# Designing a minibinder for a dinitrogenase iron-molybdenum cofactor protein

The target is the dinitrogenase iron-molybdenum cofactor protein from Veillonellaceae, or possibly one domain of it.

Target sequence: MIVAVPYDAGHIFQHFGKAKEFKFYTIQGSHIISSQISATAGAGHGAVIAFLQAHGTTEVICGGIGAGAQQGLQAAHIVLHAGITMAADEAVTALLQGTLTDGIASCCDKH

Starting binder: GLEKKFRFELSASLSFEELVKESNRIVRRKAKEFAKKKGFKIVKELFGPNFLLEGDYYVFVEIRQRKEGDKWVYDVTLRIRRLSQ

Predicted structure:
Amino acid sequence: MIVAVPYDAGHIFQHFGKAKEFKFYTIQGSHIISSQISATAGAGHGAVIAFLQAHGTTEVICGGIGAGAQQGLQAAHIVLHAGITMAADEAVTALLQGTLTDGIASCCDKH
Amino acid sequence: GLEKKFRFELSASLSFEELVKESNRIVRRKAKEFAKKKGFKIVKELFGPNFLLEGDYYVFVEIRQRKEGDKWVYDVTLRIRRLSQ
């Protein structure tokens, strides 16, 4: 399992399609066994989703996300956890512990 | 704990798919060498550059990748720890 988070200096960057970096977490069982902070070369949800697919991403934790990006993640079979404002590492830990509270209505933002 | 840091570069002309493949190959090789040099027996190869070692030790990997000119620079930290530590 690979979890990706739009990332800025420890924080979940709140605009999914505008993120300049993502932090990728490789999960074995219920443990984080590696992480990587990678710069994205492009903006817009299509370029970001292709970037995530190249990294083998299976799940995303993010804050705000537009409808186009949400549909793109669904089409790519990437599980989405939106509306999260915790620090990135804390959000991933909460996901692994089963305590991440998602299901908050996503923001519809095409731009 | 047991820790090793190293840096490498890959060409900016590589695709993201090629970057992931090549960086994983390099880090996997270094992680394997580090574990063996420290006297650990590798029990299982895991996803990407990660290894399970005898005694419930793991090679934990942290990477920061950034673009510098026509190169991608990778700063890597390897750590050997038990999951319960």

Every structure and binding outcome described here was computed, not measured.

## Asn50→Thr + Gln65→Thr

Binder Asn50, on strand 3, touched target Ile33 and hydrogen-bonded to Ser34. Binder Gln65, on strand 4, paired its backbone with target Ile37 and lay against Ser38.

With these swaps, predicted recognition of the target deteriorated sharply. No reliable complex emerged, perhaps because threonine lacks the reach of either amide.

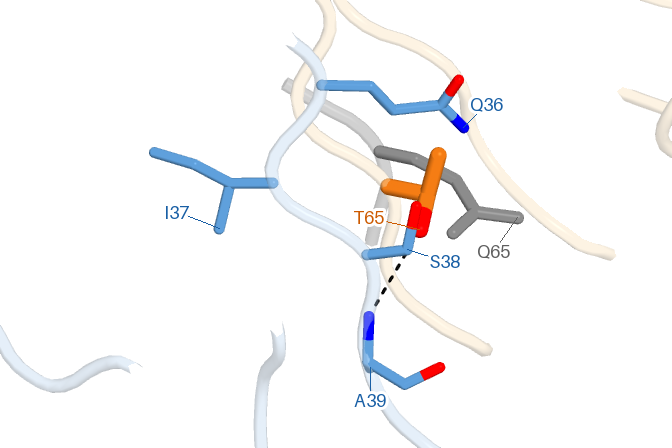
Gln65→Thr beside target Gln36 to Ala39, with the old side chain gray, the new one orange and target residues blue. Only one of the repeated predictions is pictured each time, with dashes for its possible hydrogen bonds; the description keeps to bonds found in a majority of the models.

## Phe16→Ile + Val20→Ser

On the binder's first helix, Phe16 contacted target Ala41 and Phe51, while Val20 met target His55.

According to the prediction, the swaps made the binder much worse at holding the target. Its placement became uncertain. Isoleucine remains hydrophobic, so polar Ser20 is a plausible but unproven cause.

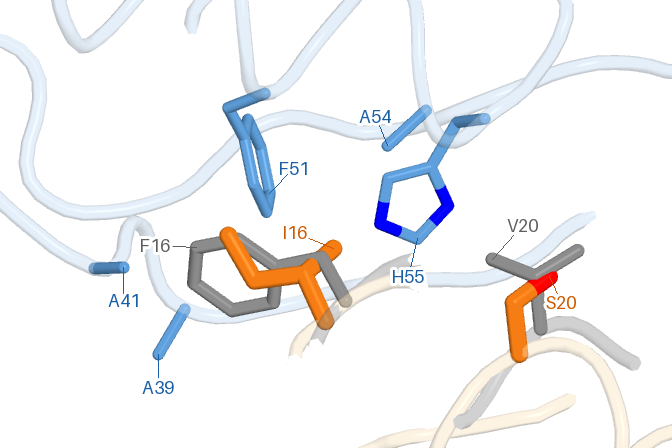
Phe16→Ile + Val20→Ser near target Ala41, Phe51 and His55.

## Tyr74→Trp + Leu83→Arg

Binder Tyr74, on strand 5, grazed target Gln36, and loop residue Leu83 rested on target His31.

Predicted affinity fell steeply. Both contacts persisted, and the binder added others at target Ala39 and Ala41, but Val61 lost its backbone bond to target Ile33. Fraying of the paired strands may have outweighed the additions.

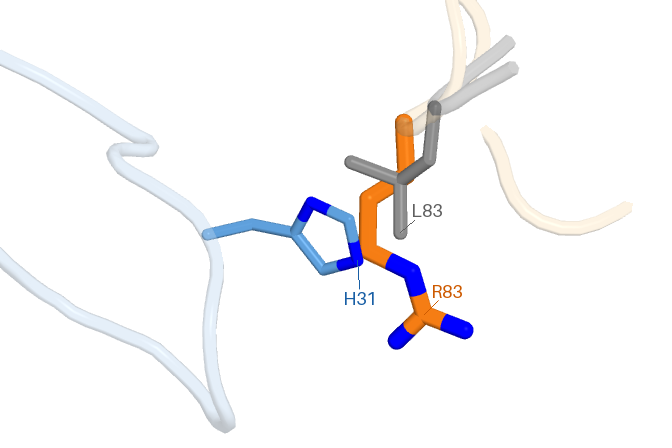
Leu83→Arg beside target His31.

## Leu46→Phe + Phe60→Tyr

Binder Leu46, on strand 2, touched target Gln28 and Ile33. Phe60, on strand 4, also leaned on target Ile33.

Once these swaps were made, modelled recognition deteriorated. Yet Phe46 kept both partners, Tyr60 reached target Ser34 and hydrogen-bonded to Ser35, and contacts appeared at target Ala39 and Ala41. The contacts do not explain the decline.

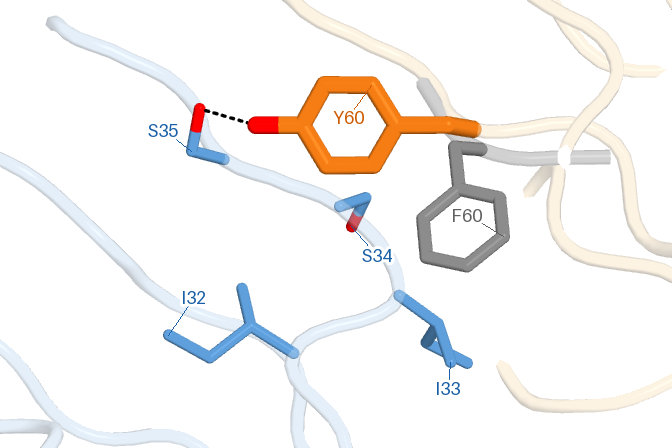
Phe60→Tyr beside target Ile32 to Ser35.

## Phe60→Tyr + Arg64→Glu

The swap at Phe60, over target Ile33, returned with one at strand 4 residue Arg64, which formed a salt bridge with target Glu21 and touched Ile37.

The prediction had this binder holding the target better, and it became the best design so far. Tyr60 covered target Ile32, Ile33 and Ser34, while Glu64 gave up the salt bridge and only brushed target Ile37. Broader ring packing may have helped, though the previous variant showed that Tyr60 guaranteed no gain.

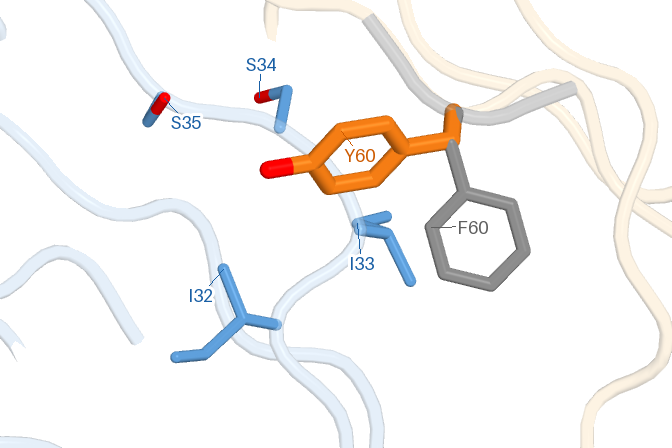
Phe60→Tyr against target Ile32, Ile33 and Ser34.

## Glu17→Gln + Phe47→Trp + Tyr60→Trp + Leu83→Gly

Binder Glu17, on the first helix, touched target Ala54, and Phe47, on strand 2, met target Ile2. Tyr60 covered target Ile32 to Ser34, and Leu83 both packed and made a backbone hydrogen bond with target His31.

Predicted affinity dropped greatly, and no dependable binding geometry was found. The tryptophans may have crowded the interface, or glycine may have loosened the loop.

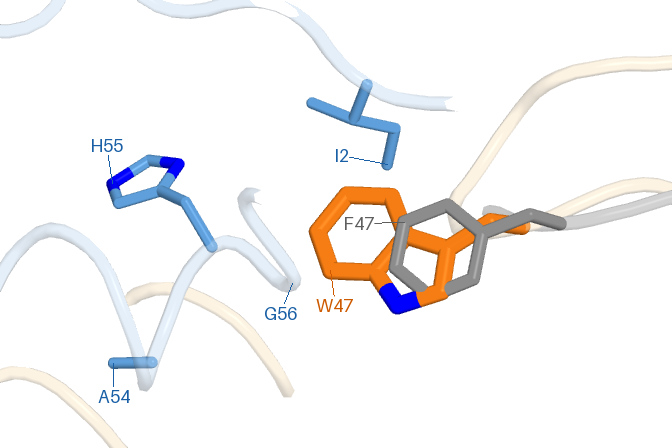
Phe47→Trp near target Ile2 and His55.

## Phe16→Asp + Leu46→Met + Phe47→Met + Tyr58→Arg

Binder Phe16 lay against target Thr40, Ala41 and Phe51. Leu46, Phe47 and strand 4 residue Tyr58 touched target Gln28, Ile2 and Ile33, respectively.

With all four replaced, computed recognition collapsed, leaving the complex unresolved. Putting charges against nonpolar target Phe51 and Ile33 was probably costly.

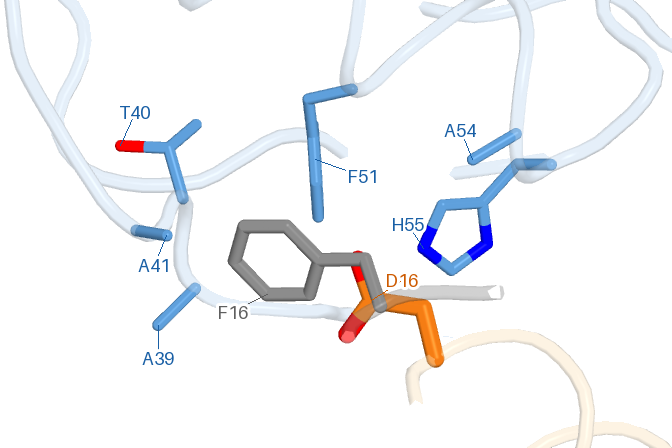
Phe16→Asp near target Thr40, Ala41 and Phe51.

## Ile63→Gln + Gln65→Leu

Binder Ile63, on strand 4, made backbone bonds to target Ser35 and Ile37 and touched Gln36. Besides contacting target Ile37 and Ser38, Gln65 now hydrogen-bonded to the backbone of target Ala39.

The swaps were predicted to leave the binder far worse at holding the target, with no trustworthy placement. Leucine cannot make that side-chain bond, and glutamine favors strands less than isoleucine does, so either could have mattered.

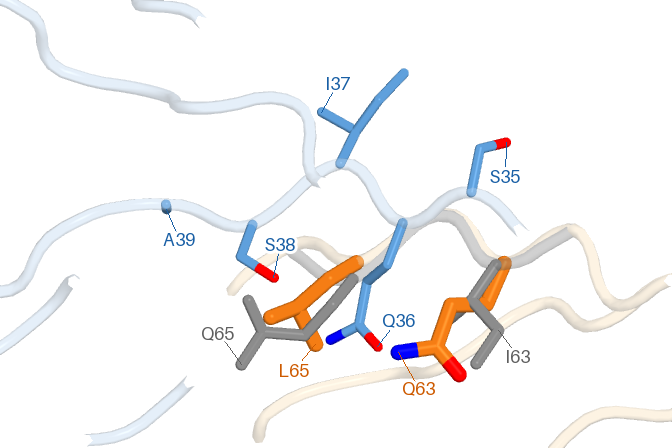
Ile63→Gln + Gln65→Leu, laid onto the earlier design's pose, beside target Ser35 to Ala39.

## Phe47→Ile + Asn50→Asp

Binder Phe47 rested on target Ile2, while Asn50 engaged target Ile33 and Ser34.

Expected affinity went down markedly. Ile47 scarcely reached target Ile2, whereas Asp50 kept both contacts. Lost ring packing or a partly buried charge could account for the drop.

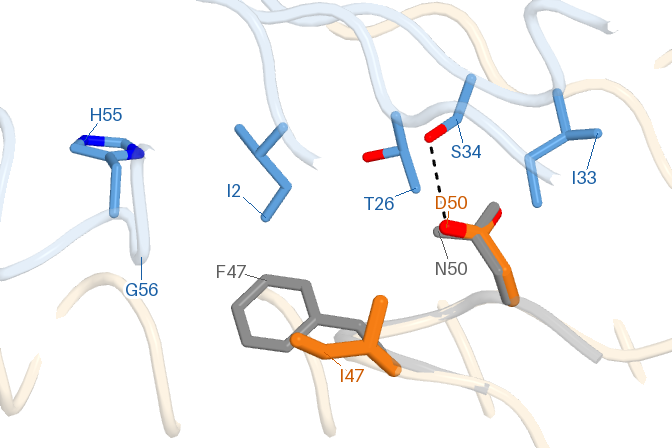
Phe47→Ile + Asn50→Asp near target Ile2, Ile33 and Ser34.

## Tyr60→Phe + Gln65→Leu

Binder Tyr60 spanned target Ile32 to Ser34, and Gln65 ran along target Ile37 to Ala39.

After these swaps, predicted recognition deteriorated severely, and no credible complex formed. Because the starting design accommodated Phe60, suspicion falls on Leu65 and its lack of a hydrogen-bonding side chain.

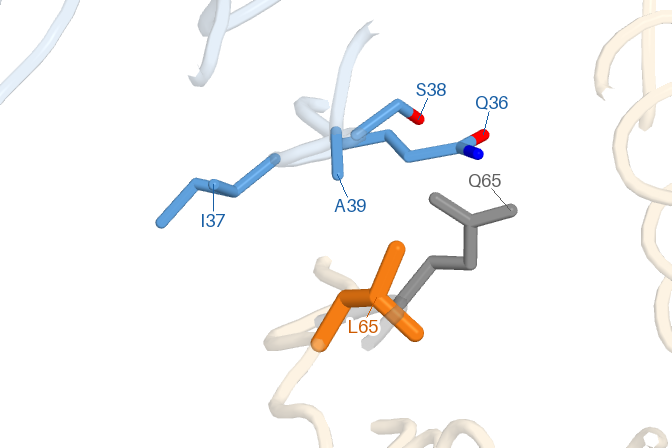
Gln65→Leu beside target Ile37, Ser38 and Ala39.

## Tyr60→Phe + Val61→Ile + Glu64→Arg + Arg81→Leu

On binder strand 4, Tyr60 covered target Ile32 to Ser34, Val61 made backbone bonds to target Ile33 and Ser35, and Glu64 skimmed target Ile37. Arg81, on strand 5, had no lasting target contact.

By the prediction, this binder held the target better, making it the best design so far. Phe60 and Ile61 preserved their contacts, Arg64 recovered the salt bridge to target Glu21 and the packing on Ile37, and Leu81 stayed clear. Only Ile61 and Leu81 now differed from the start, so that pair carried the net gain, perhaps by steadying the binder's sheet.

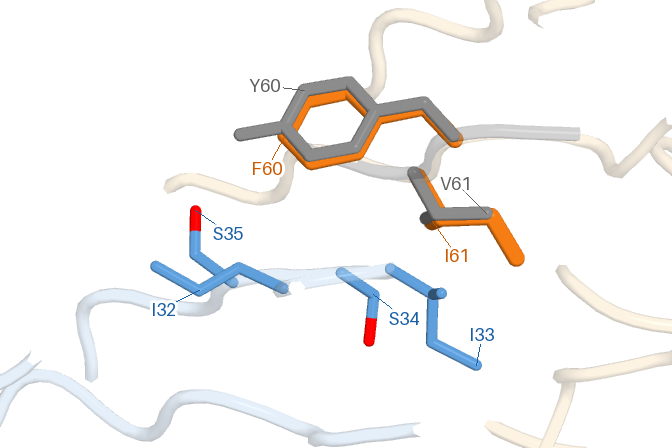
Tyr60→Phe + Val61→Ile beside target Ile32 to Ser35.

## Phe16→Val + Trp72→Ala

Binder Phe16 contacted target Thr40, Ala41 and Phe51, and Trp72, on strand 5, touched target Ala39.

Predicted affinity went up, and this variant became the best design so far. Val16 sat against target Phe51 and Ala54, while Ala72 made no persistent contact. Shedding bulk may have let the binder settle more comfortably, but neither swap was tested alone.

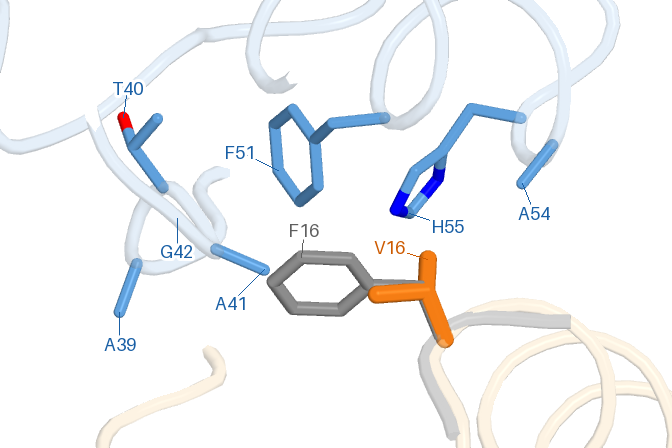
Phe16→Val near target Ala41, Phe51 and Ala54.

## Glu17→Tyr + Leu46→Phe + Phe47→Leu + Ile63→Leu

Binder Glu17, Leu46 and Phe47 touched target Ala54, Gln28 and Ile2, respectively. Ile63 paired with target Ser35 and Ile37 and contacted Gln36.

With these swaps, modelled recognition worsened greatly. Phe46 and Leu63 kept their partners, but Tyr17 hardly met target Ala54 and Leu47 lost target Ile2. Losing the ring at 47 again looked a likely contributor.

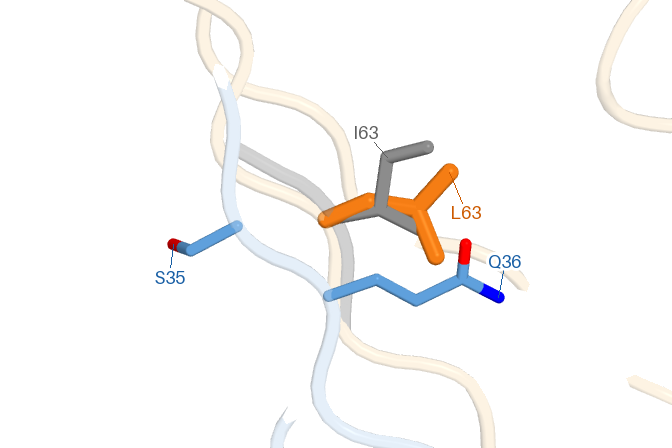
Ile63→Leu beside target Ser35 and Gln36.

## Glu17→Arg + Ile61→Leu

Binder Glu17 lay on target Ala54, and Ile61 made backbone bonds to target Ile33 and Ser35.

The prediction left the binder about as good at holding the target, and the swaps were not kept. Arg17 still touched target Ala54, while Leu61 retained its bonds and added packing on target Ser34. Neither contact seemed to depend on the exact side chain.

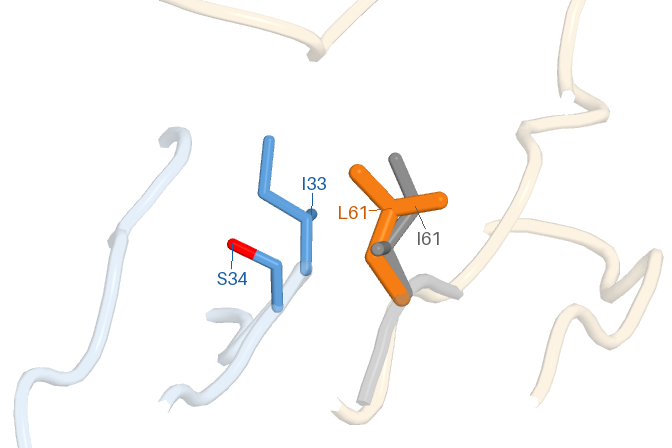
Ile61→Leu beside target Ile33 and Ser34.

## Asn50→Leu + Arg64→Asn

Binder Asn50 touched target Ile33 and hydrogen-bonded to Ser34. Arg64 engaged target Glu21 and Ile37.

Computed affinity fell a long way. Leu50 contacted target Thr26 and Ile33 but lost the Ser34 bond, although Ile61's backbone gained one. Asn64 lost the salt bridge and most of its packing. Since an earlier variant improved without that bridge, position 50 was the likelier cause.

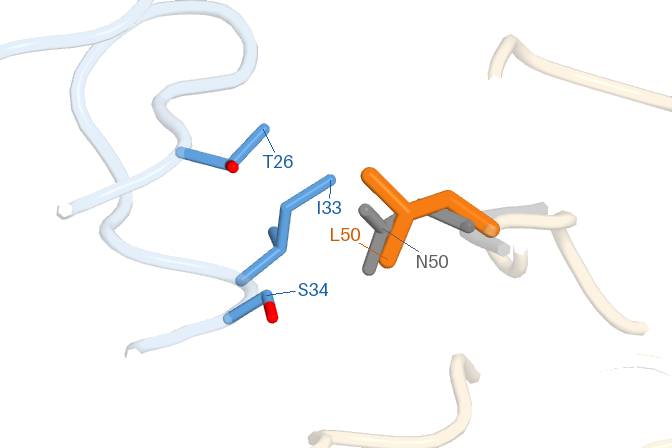
Asn50→Leu near target Thr26, Ile33 and Ser34.

## Phe47→Leu + Asn50→Lys

Binder Phe47 met target Ile2, and Asn50 met target Ile33 and Ser34.

With this pair in place, predicted recognition declined sharply. Lys50 kept its partners and added a hydrogen bond to target Thr26, but Leu47 left target Ile2 and only grazed Gln28. Binder Leu83 also lost its bond to target His31. The added polar contact apparently could not compensate.

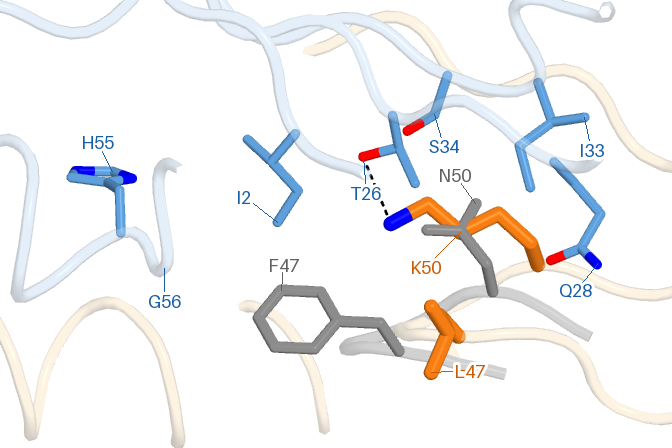
Phe47→Leu + Asn50→Lys near target Ile2, Thr26, Gln28 and Ser34.

## Ile63→His + Gln65→Tyr

Binder Ile63 and Gln65 paired along target Ser35 to Ile37, touching Gln36 and Ser38, and Gln65 bonded to the target's Ala39 backbone.

According to the prediction, the binder became much worse at holding the target. The pairing survived, and His63 hydrogen-bonded to target Gln36. However, Tyr65 merely packed on target Ala39, and Leu83's bond to target His31 disappeared. Those lost bonds may have mattered more.

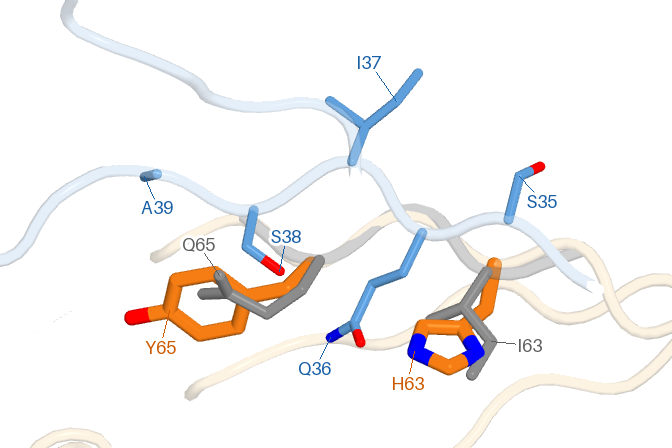
Ile63→His + Gln65→Tyr beside target Ser35 to Ala39.

## Glu17→Trp + Asn50→Tyr

Binder Glu17 touched target Ala54, while Asn50 engaged target Ile33 and Ser34.

Predicted affinity went down. Both kept their partners, Trp17 added target Gln53, and Tyr50 hydrogen-bonded to target Thr26. Binder Phe47 and Ile61 gained contacts too, so the contacts leave this result unexplained.

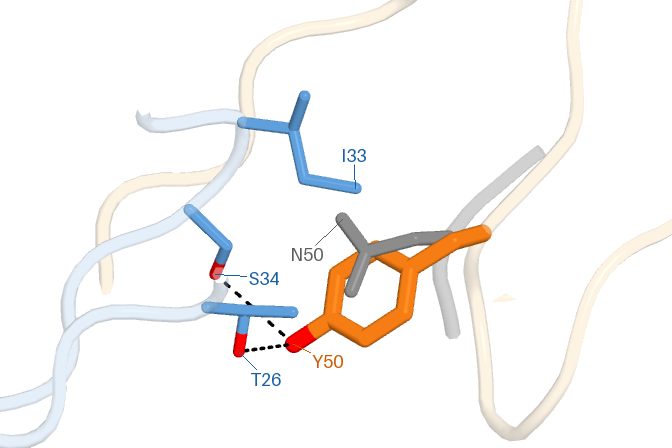
Asn50→Tyr near target Thr26, Ile33 and Ser34.

## Tyr58→Phe + Leu83→His

Binder Tyr58 rested on target Ile33, and Leu83 packed and bonded with target His31.

With these swaps, predicted recognition continued essentially unaltered, and they were not carried forward. Phe58 still covered target Ile33, while His83 only brushed target His31 and Ile33. The hydroxyl and the close loop contact both appeared dispensable here.

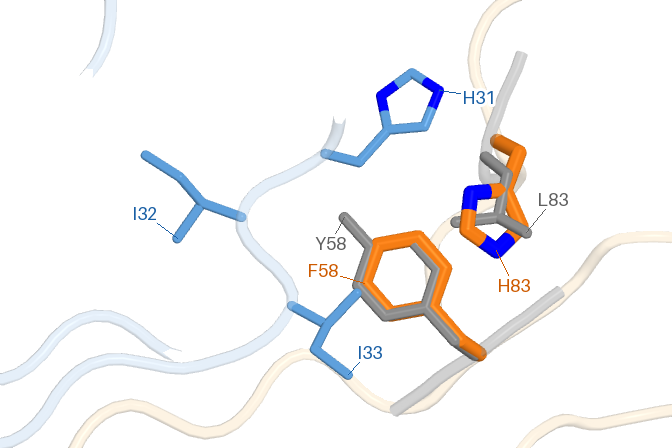
Tyr58→Phe + Leu83→His near target His31 to Ile33.

## The final design and what the target wants

The best design overall carried Phe16→Val + Val61→Ile + Trp72→Ala + Arg81→Leu. It was predicted to bind far better than the start, with a confidently modelled interface.

Final binder: GLEKKFRFELSASLSVEELVKESNRIVRRKAKEFAKKKGFKIVKELFGPNFLLEGDYYVFIEIRQRKEGDKAVYDVTLRILRLSQ

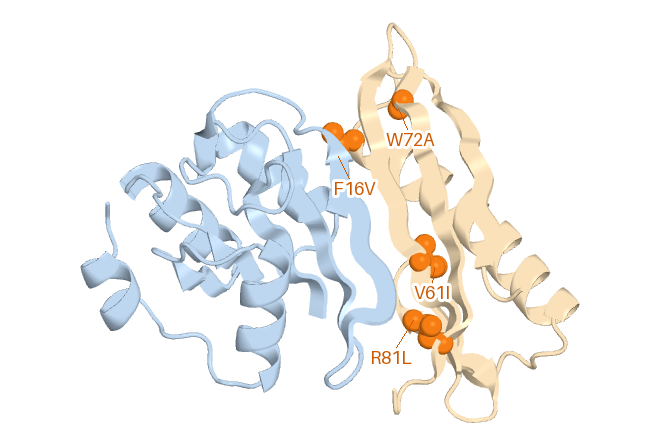
The final complex, with the target pale blue, the binder pale orange and side chains that differ from the start as orange spheres.

The predictions favor a binder strand that pairs, through positions 61, 63 and 65, with target Ile33 to Ile37. Suitable side chains were isoleucine or leucine at 61, isoleucine at 63, and glutamine at 65 to reach the target's Ala39 backbone. Arg64 supplied a salt bridge to target Glu21, though it was not essential.

Around this strand, they favor phenylalanine or tyrosine at 58 and 60 over target Ile33, Phe47 on target Ile2, Leu46 on target Gln28, and a compact, neutral Asn50 bonding to target Ser34. On the binder's helix, small hydrophobic valines at 16 and 20 suited target Phe51, Ala54 and His55.

Swaps always came in groups, so the cautions are inferences. The predictions argue against replacing Phe47, Asn50, Ile63 or Gln65, putting charge at 16 or 58, and adding bulky rings merely to gain contacts.